# Replacements in an antibody Fv directed at the LktB peptidase domain

The target was the peptidase C39 domain of LktB, the leukotoxin translocation ATP-binding protein of *Mannheimia haemolytica*.

Target sequence: MEANHQRNDLGLVALTMLAQYHNISLNPEEIKHKFDLDGKGLSLTSWLLAAKSLALKAKHIKKEISRLHLVNLPALVWQDNGKHFLLVKVDTDNNRYLTYNLEQDAPQILSQDEFEACYQGQLILV

Starting antibody Fv: VH: QVQLVQSGAEVKKPGASVKVSCKASGYTFLGHFMNWVRQAPGQGLEWMGEIFPLFGIIYYDEKFQGRVTMTRDTSISTAYMELSRLRSDDTAVYYCARGTSHSGEGLEYWGQGTTVTVSS VL: DIQMTQSPSFLSASVGDRVTITCRASQSIYLGLAWYQQKPEKAPKRLIYKTSTLQSGVPSRFSGSGSGTEFTLTISSLQPEDFATYYCQQDGLTTYTFGQGTKLEIK

Structure prediction before any mutation:
Amino acid sequence: MEANHQRNDLGLVALTMLAQYHNISLNPEEIKHKFDLDGKGLSLTSWLLAAKSLALKAKHIKKEISRLHLVNLPALVWQDNGKHFLLVKVDTDNNRYLTYNLEQDAPQILSQDEFEACYQGQLILV
Amino acid sequence: QVQLVQSGAEVKKPGASVKVSCKASGYTFLGHFMNWVRQAPGQGLEWMGEIFPLFGIIYYDEKFQGRVTMTRDTSISTAYMELSRLRSDDTAVYYCARGTSHSGEGLEYWGQGTTVTVSS
Amino acid sequence: DIQMTQSPSFLSASVGDRVTITCRASQSIYLGLAWYQQKPEKAPKRLIYKTSTLQSGVPSRFSGSGSGTEFTLTISSLQPEDFATYYCQQDGLTTYTFGQGTKLEIK
Repeated sequence: MEANHQRNDLGLVALTMLAQYHNISLNPEEIKHKFDLDGKGLSLTSWLLAAKSLALKAKHIKKEISRLHLVNLPALVWQDNGKHFLLVKVDTDNNRYLTYNLEQDAPQILSQDEFEACYQGQLILV
Repeated sequence: QVQLVQSGAEVKKPGASVKVSCKASGYTFLGHFMNWVRQAPGQGLEWMGEIFPLFGIIYYDEKFQGRVTMTRDTSISTAYMELSRLRSDDTAVYYCARGTSHSGEGLEYWGQGTTVTVSS
Repeated sequence: DIQMTQSPSFLSASVGDRVTITCRASQSIYLGLAWYQQKPEKAPKRLIYKTSTLQSGVPSRFSGSGSGTEFTLTISSLQPEDFATYYCQQDGLTTYTFGQGTKLEIK
């Protein structure tokens, strides 16, 4: 319990930032209480329900790397291991990706190899 | 409709600073890069840098690194560009322009421009 | 940094002429190029993006093409309102580079 308390739920962090992006205030502890049913962070389903409860129109999609130039950004890159990040800009000429690391609270530029190594094909659009 | 409205003309002396504002409306301010481009009299366009308002991600052109500061106030959807230690060759029209999240799309929406005159 | 060189720097032409403006990049690019028209005392207006995609509302007499290091803007039949300065621009992930411009004047 104590070790889990010290870990950030990056899904909740992302939801908080995207809510602010849409001028919606939320109480992170209230969202966690209502939607983090097993205490292991928001599942994909619970994340989408939490977003809906805030009147955020969120859509989970699957997109191959080759089609990311068609996606409206910024988008939440959903990771099965909970290491979610934001995709901010795509440079198709040089196969580089401007991301925002939610854990480090900092931008990162990923090469094609680096992005392919972590990207699992799942996005949430808000 | 997207609008970018800039602050008015400025006259400055060498060594001073100038801060130009760009108020955005008609789109989600936090989710789009804002760019700054200048144009000296009779000269071409010169990119200065960009900011992504949601996270404050900033990239400056090398020429201006150390003299330019780009900020924003998210509560009023306004971007700022401040240029310090002004010289006479900083006399130019300064534009804000909205970028995109995909390379190659360029700058679709531009402010009206702000004339900055630097003279002794 | 990518350098963008436009040619010609200055062009004199008559209404009805076919006009071609060339932009050369110091490094290979593919989709990362846009074209702008600027009239005196006005902000630039985007004409073409992603090398060849025409901006909505821009007349079909404008077209863009190219790949690698050489790109062109073509006006197929010049009109009186087309007399302006034209810029190419490369945009990448974190930097943008304009060509020096091509001034198009009436002959």

The site comprised strand residues from Leu86 to Ile109, the intervening Thr92–Asn94 loop, a helix bearing Met17 and Tyr21, and the helix and loop spanning Leu68 to Pro74. The prefixes H: and L: mark the antibody's heavy and light chains, and unprefixed residues belong to the target. Numbering is sequential along each chain. All structures and binding outcomes described here were computed, not measured.

## H:S103M and L:L93D

With H:S103M and L:L93D, computed binding fell far below that of the starting design, which was retained. H:Ser103 in CDR-H3 had hydrogen-bonded to Val90, Asp91 and Thr92, while L:Leu93 in CDR-L3 had rested against strand residues including Leu98 and Ile109. No reliable complex emerged, but burying a carboxylate there, beside Asp91, was plausibly costly.

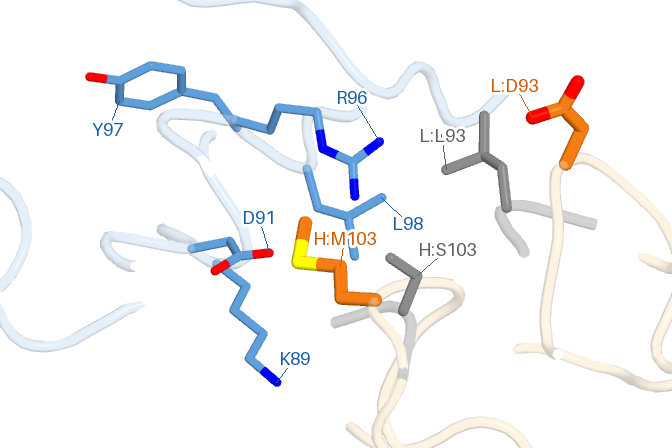
H:S103M and L:L93D near Lys89, Asp91 and Leu98, with the old binder laid onto the new pose, old side chains gray, new ones orange and target residues blue. In every panel, a dashed line is a polar contact in that particular model; the discussion ignores those that don't recur across predictions.

## H:F52V and L:Y30N

The design carrying H:F52V and L:Y30N was predicted to bind worse. H:Phe52 in CDR-H2 had covered Pro74 and Val88, whereas valine held no stable contact. L:Asn30 added a hydrogen bond to the Thr92 backbone, which apparently could not offset the lost hydrophobic packing.

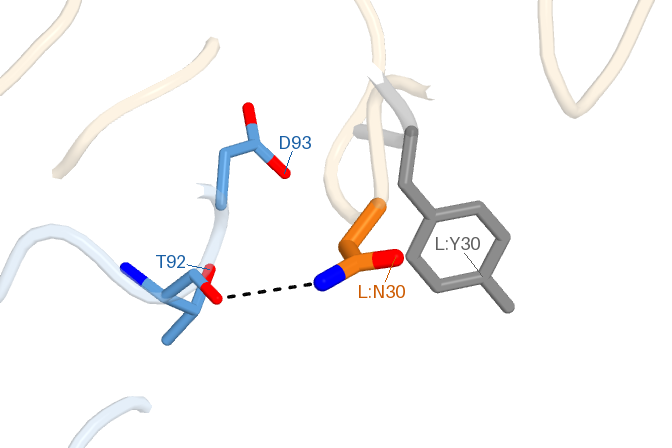
L:Y30N beside Thr92 and Asp93.

## H:F52Y, H:L54F and H:H102Y

Combining H:F52Y, H:L54F and H:H102Y left computed binding about the same. H:Phe54 reached beyond Tyr21 to Met17 and Gln20, and H:Tyr102 added Leu68 and Val90 to the histidine's contacts. However, H:Tyr52 lost Pro74 and neighbouring packing thinned, so gains and losses may have cancelled.

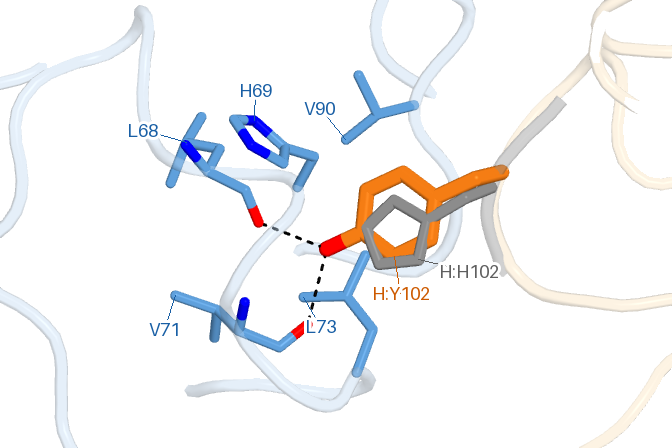
H:H102Y among Leu68, His69, Leu73 and Val90.

## H:S101W, H:S103H and L:L31K

The replacements H:S101W, H:S103H and L:L31K made little difference to predicted binding, and the starting design remained the best design so far. Both enlarged CDR-H3 residues kept their main-chain hydrogen bonds to Val90, which may explain the tolerance. H:His103 gained a bond to Asp93, while L:Lys31 lost the one leucine's backbone had made.

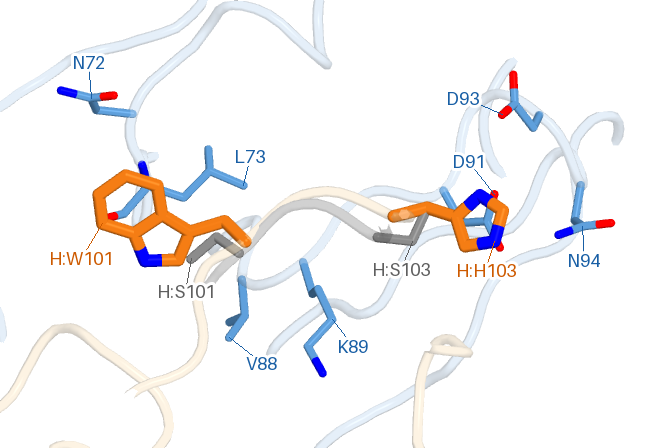
H:S101W and H:S103H near Asn72, Leu73, Asp91 and Asp93.

## L:G92S and L:L93I

With L:G92S and L:L93I, computed binding went up, giving a new best design so far. L:Ser92 preserved glycine's backbone bond to Lys89. L:Ile93 still lay against Arg96, Tyr97, Leu98 and Ile109, though no longer against Lys89 or Val90. The contacts did not explain the gain; replacing glycine and adding a β-branched residue may have stiffened CDR-L3.

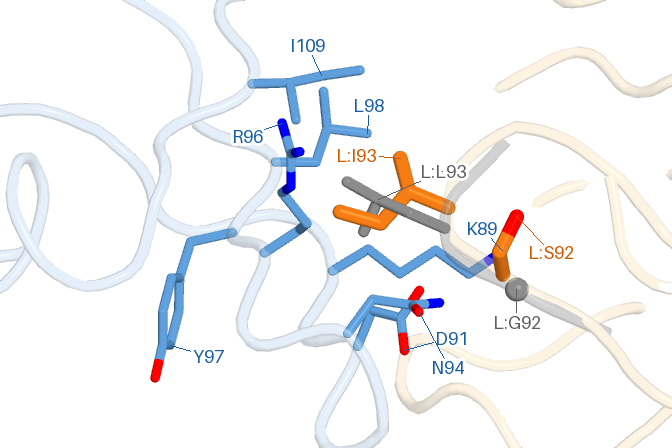
L:G92S and L:L93I near Lys89, Asp91, Leu98 and Ile109.

## H:T28N and H:H102R

Introducing H:T28N and H:H102R lowered computed binding slightly. H:Asn28 in CDR-H1 added a hydrogen bond to the Tyr21 backbone. H:Arg102 bonded to the backbones of His69 and Val71 but gave up the ring's packing against His69, Leu73 and Val90, possibly a poor exchange.

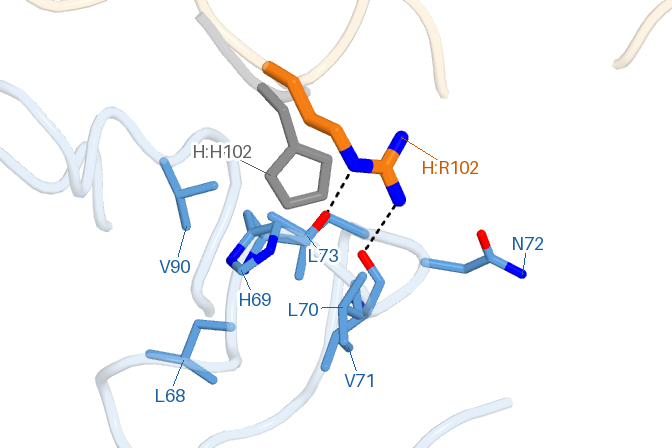
H:H102R near His69, Val71, Leu73 and Val90.

## H:L30A and L:K50S

The pair H:L30A and L:K50S yielded a design predicted to bind worse. H:Ala30 still touched Tyr21, although alanine offers less nonpolar surface than leucine. L:Lys50 in CDR-L2 had only grazed His69, and serine found no lasting partner. Backbone bonds from H:Ser103 to Val90 and L:Gly32 to Asp93 also disappeared, which may have contributed.

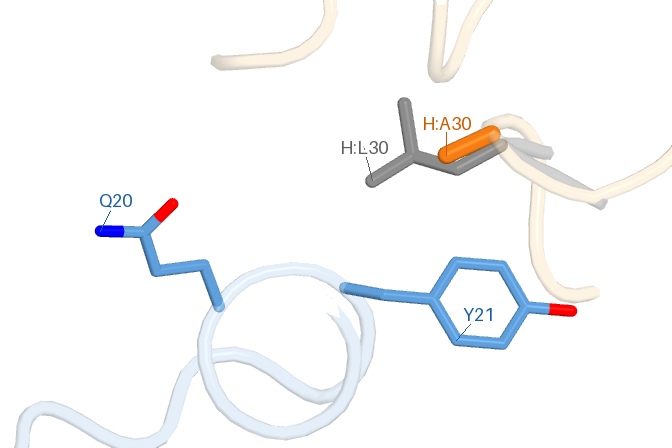
H:L30A beside Gln20 and Tyr21.

## H:F55L and H:H102K

After H:F55L and H:H102K, computed binding was essentially unchanged, and the pair was not kept. H:Leu55 in CDR-H2 met Met17, Leu86 and Tyr100 as phenylalanine had, and H:Ile57 gained Val88 and Tyr100. H:Lys102 traded histidine's contacts for a bond to the His69 backbone, and its neighbours lost bonds to Val88 and Val90.

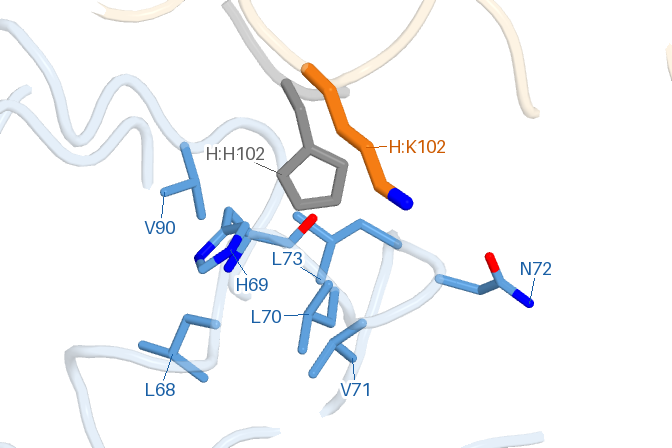
H:H102K near His69, Val71 and Leu73.

## H:F55L and H:S101N

Pairing H:F55L with H:S101N raised computed binding, and both replacements were carried forward. H:Leu55 again preserved phenylalanine's contacts, while H:Asn101 kept serine's packing against Leu73 and its bonds to the Val88 and Val90 backbones. The new contacts lay elsewhere: H:Ile57 met Val88 and Tyr100, and H:Tyr59 regained Leu98. CDR-H2 may therefore have settled more closely onto the strands.

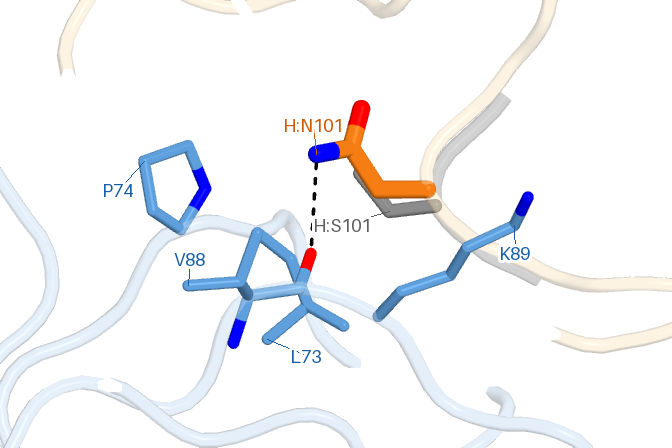
H:S101N among Leu73, Pro74, Val88 and Lys89.

## H:F33Y and L:I93Q

The design with H:F33Y and L:I93Q was predicted to bind far worse than the best design so far, and it could not be placed reliably on the target. H:Phe33 had contacted Val88, Lys89 and Leu98, sharing the last two with L:Ile93. Both replacements brought polar groups to this largely nonpolar contact, and either could have disrupted it.

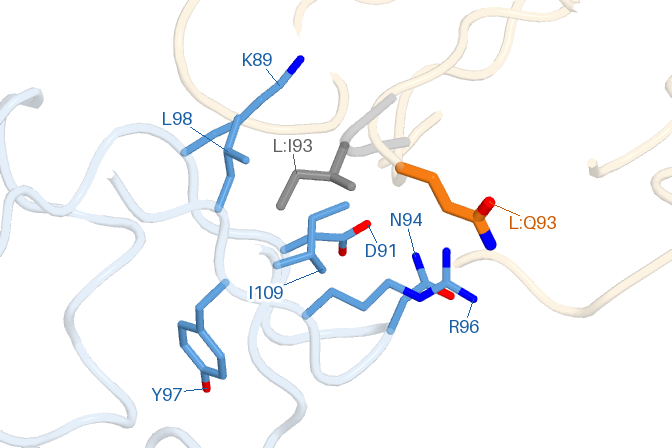
L:I93Q near Lys89, Arg96, Leu98 and Ile109.

## H:L55F, H:N101K and H:H102R

Together, H:L55F, H:N101K and H:H102R sent computed binding sharply down. H:Phe55 kept leucine's partners and added Val88. H:Lys101 reached Tyr21 but abandoned the bonds to Val88 and Val90, and H:Arg102 exchanged histidine's contacts for a bond to Asn72. Disturbed pairing of CDR-H3 with the target strand was a likely contributor.

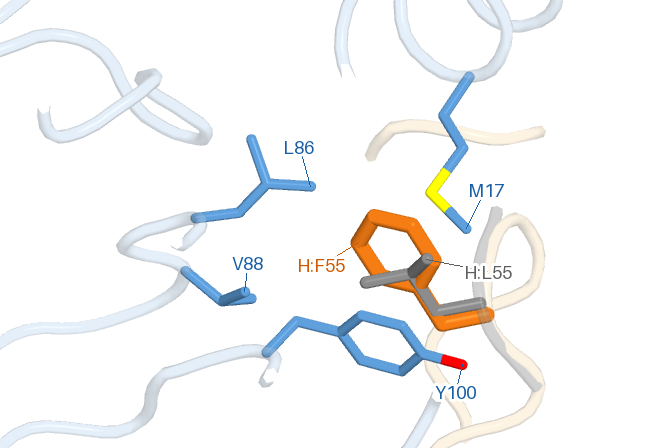
H:L55F among Met17, Leu86, Val88 and Tyr100.

## H:L54Y and H:H102R

H:L54Y with H:H102R produced a large drop in computed binding. H:Tyr54 kept Tyr21 and bonded to the Met17 backbone, but adjacent H:Leu55 lost Met17 and Leu86, suggesting that it had been displaced. H:Arg102 also lost histidine's contact with Leu73, and the two effects could not be separated.

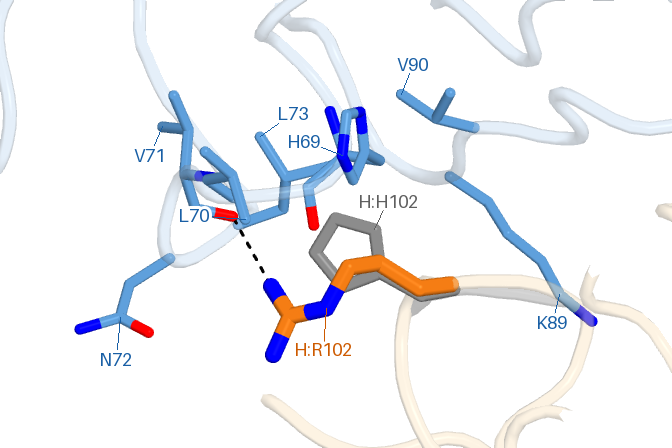
H:H102R near His69, Val71 and Leu73.

## H:L55Y and H:H102Y

With H:L55Y and H:H102Y, the Fv was predicted to bind much worse. Both tyrosines retained their predecessors' contacts, yet H:Leu54, H:Ile57 and H:Tyr59 lost Tyr21, Val88 and Leu98, respectively. Because H:Tyr102 had appeared in an earlier neutral design, a poor fit of H:Tyr55 seemed the likelier cause, although it was not isolated.

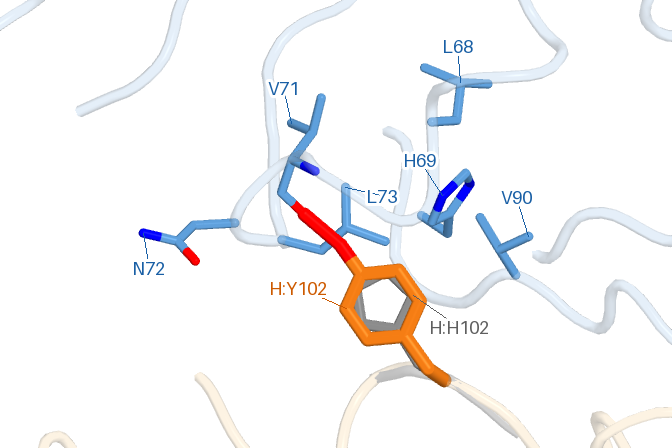
H:H102Y near His69, Val71, Leu73 and Val90.

## H:L54F, L:Y30G and L:L31R

The combination of H:L54F, L:Y30G and L:L31R raised computed binding slightly and became the best design so far. Where leucine had touched only Tyr21, H:Phe54 also covered Met17 and Leu18, a nonpolar helical face plausibly suited to a broad ring. In CDR-L1, L:Gly30 largely lost tyrosine's packing against Asp93, while L:Arg31 kept the backbone bond to it. L:Lys50 gained a salt bridge to the same aspartate.

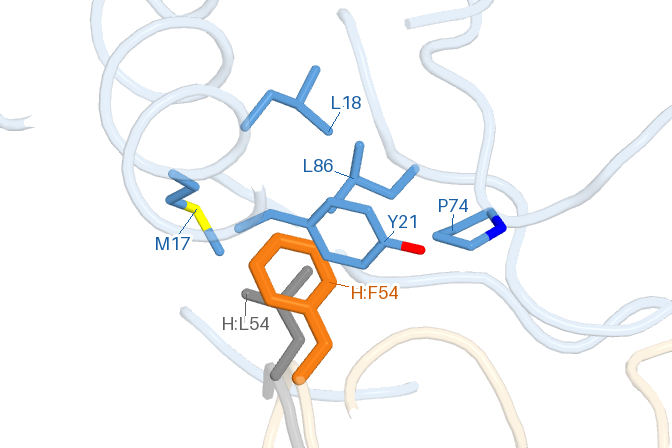
H:L54F beside Met17, Leu18 and Tyr21.

## H:F54M, H:Y59I and L:Y96W

On introducing H:F54M, H:Y59I and L:Y96W, computed binding went down. H:Met54 reached the same helical residues as phenylalanine, but H:Ile59 scarcely reached Leu98, which tyrosine had covered. L:Trp96, like its predecessor, only brushed Lys89, while L:Ser92 and L:Ile93 lost their backbone bonds to that lysine. A looser hold on the strands may have been responsible.

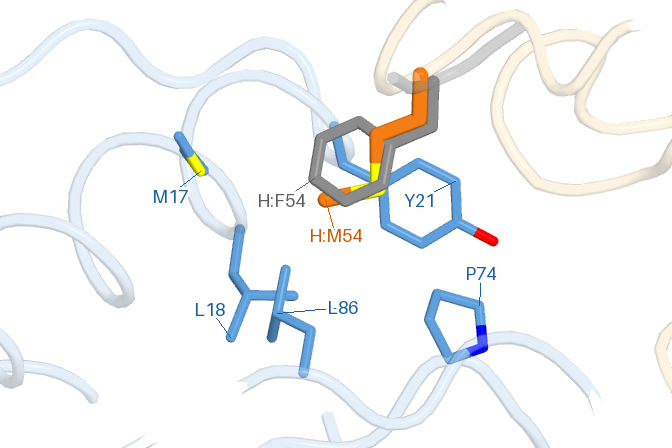
H:F54M beside Met17, Leu18 and Tyr21.

## H:H102K and H:S103A

H:H102K and H:S103A had no clear effect on predicted binding and were not adopted. H:Lys102 held His69 but lost Val71 and Leu73. H:Ala103 reproduced serine's main-chain bond to Val90 and its packing against Asp91, suggesting that the hydroxyl was dispensable here.

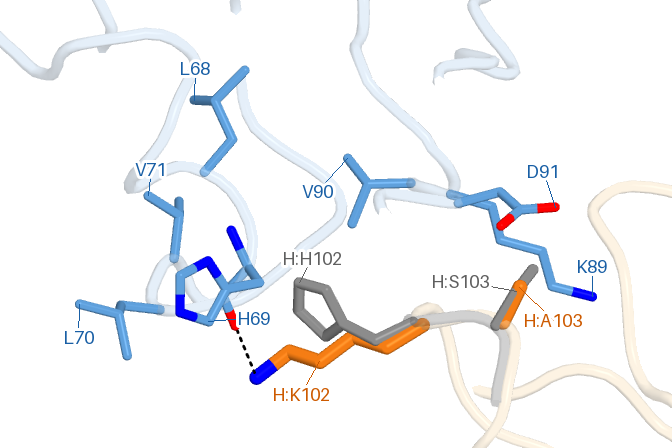
H:H102K and H:S103A near His69, Val90 and Asp91.

## L:K50F and L:S92E

With L:K50F and L:S92E, computed binding stayed roughly level, and the best design so far stood. L:Phe50 forfeited lysine's bonds to Thr92 and Asp93, and L:Glu92 lost the backbone bond to Lys89. New salt bridges from L:Glu92 to Arg96 and L:Arg31 to Asp93 may have compensated.

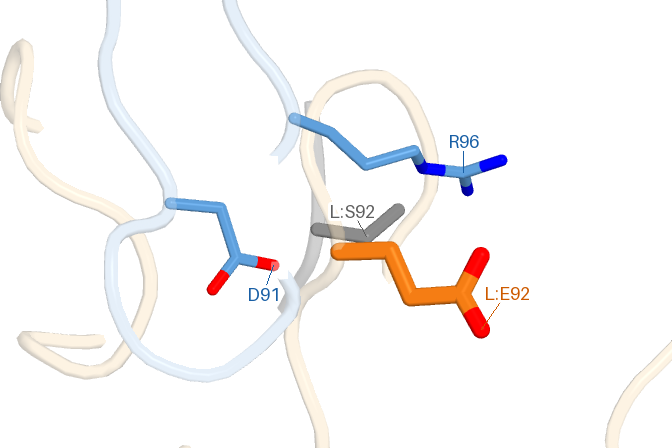
L:S92E beside Asp91 and Arg96.

## The resulting design and the target's preferences

The best design overall carried H:L54F, H:F55L, H:S101N, L:Y30G, L:L31R, L:G92S and L:L93I, and was predicted to bind far better than the starting Fv.

Final sequence: VH: QVQLVQSGAEVKKPGASVKVSCKASGYTFLGHFMNWVRQAPGQGLEWMGEIFPFLGIIYYDEKFQGRVTMTRDTSISTAYMELSRLRSDDTAVYYCARGTNHSGEGLEYWGQGTTVTVSS VL: DIQMTQSPSFLSASVGDRVTITCRASQSIGRGLAWYQQKPEKAPKRLIYKTSTLQSGVPSRFSGSGSGTEFTLTISSLQPEDFATYYCQQDSITTYTFGQGTKLEIK

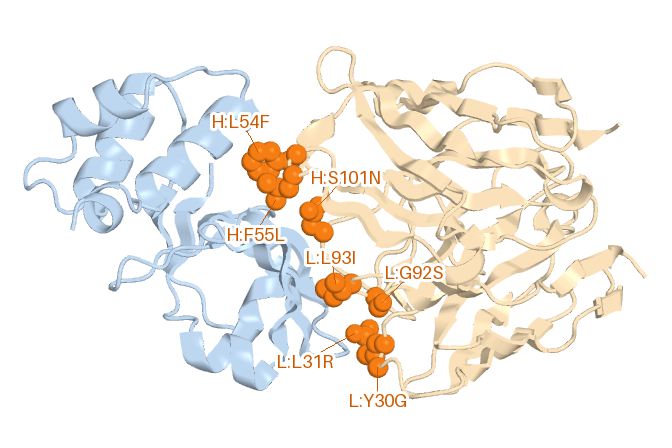
The final complex, with the target pale blue, the binder pale orange and side chains that differ from the start as orange spheres.

Because replacements always came in groups, preferences at single positions remained inferences. The predictions favored hydrophobic coverage of the strands: H:Phe33 and H:Phe52 over Val88, H:Leu55 and H:Ile57 at Tyr100, and H:Tyr59 and L:Ile93 at Leu98. Beside these, they favored H:Phe54 and H:Leu30 against the Tyr21 helix.

The favored polar contacts relied largely on main-chain atoms, with H:Asn101 and H:Ser103 pairing with Val90, CDR-L3 holding Lys89 and CDR-L1 holding Asp93. Salt bridges from H:Glu50 to Lys89 and L:Lys50 to Asp93 supplemented them. Histidine suited H:102, although lysine and tyrosine each appeared in neutral designs.

The predictions disfavored designs with a charged or polar side chain at L:93, smaller residues at H:30, H:52 or H:59, tyrosine at H:54 or H:55, lysine at H:101, or arginine at H:102. Above all, they favored keeping the nonpolar contact intact and CDR-H3 paired with the target strand.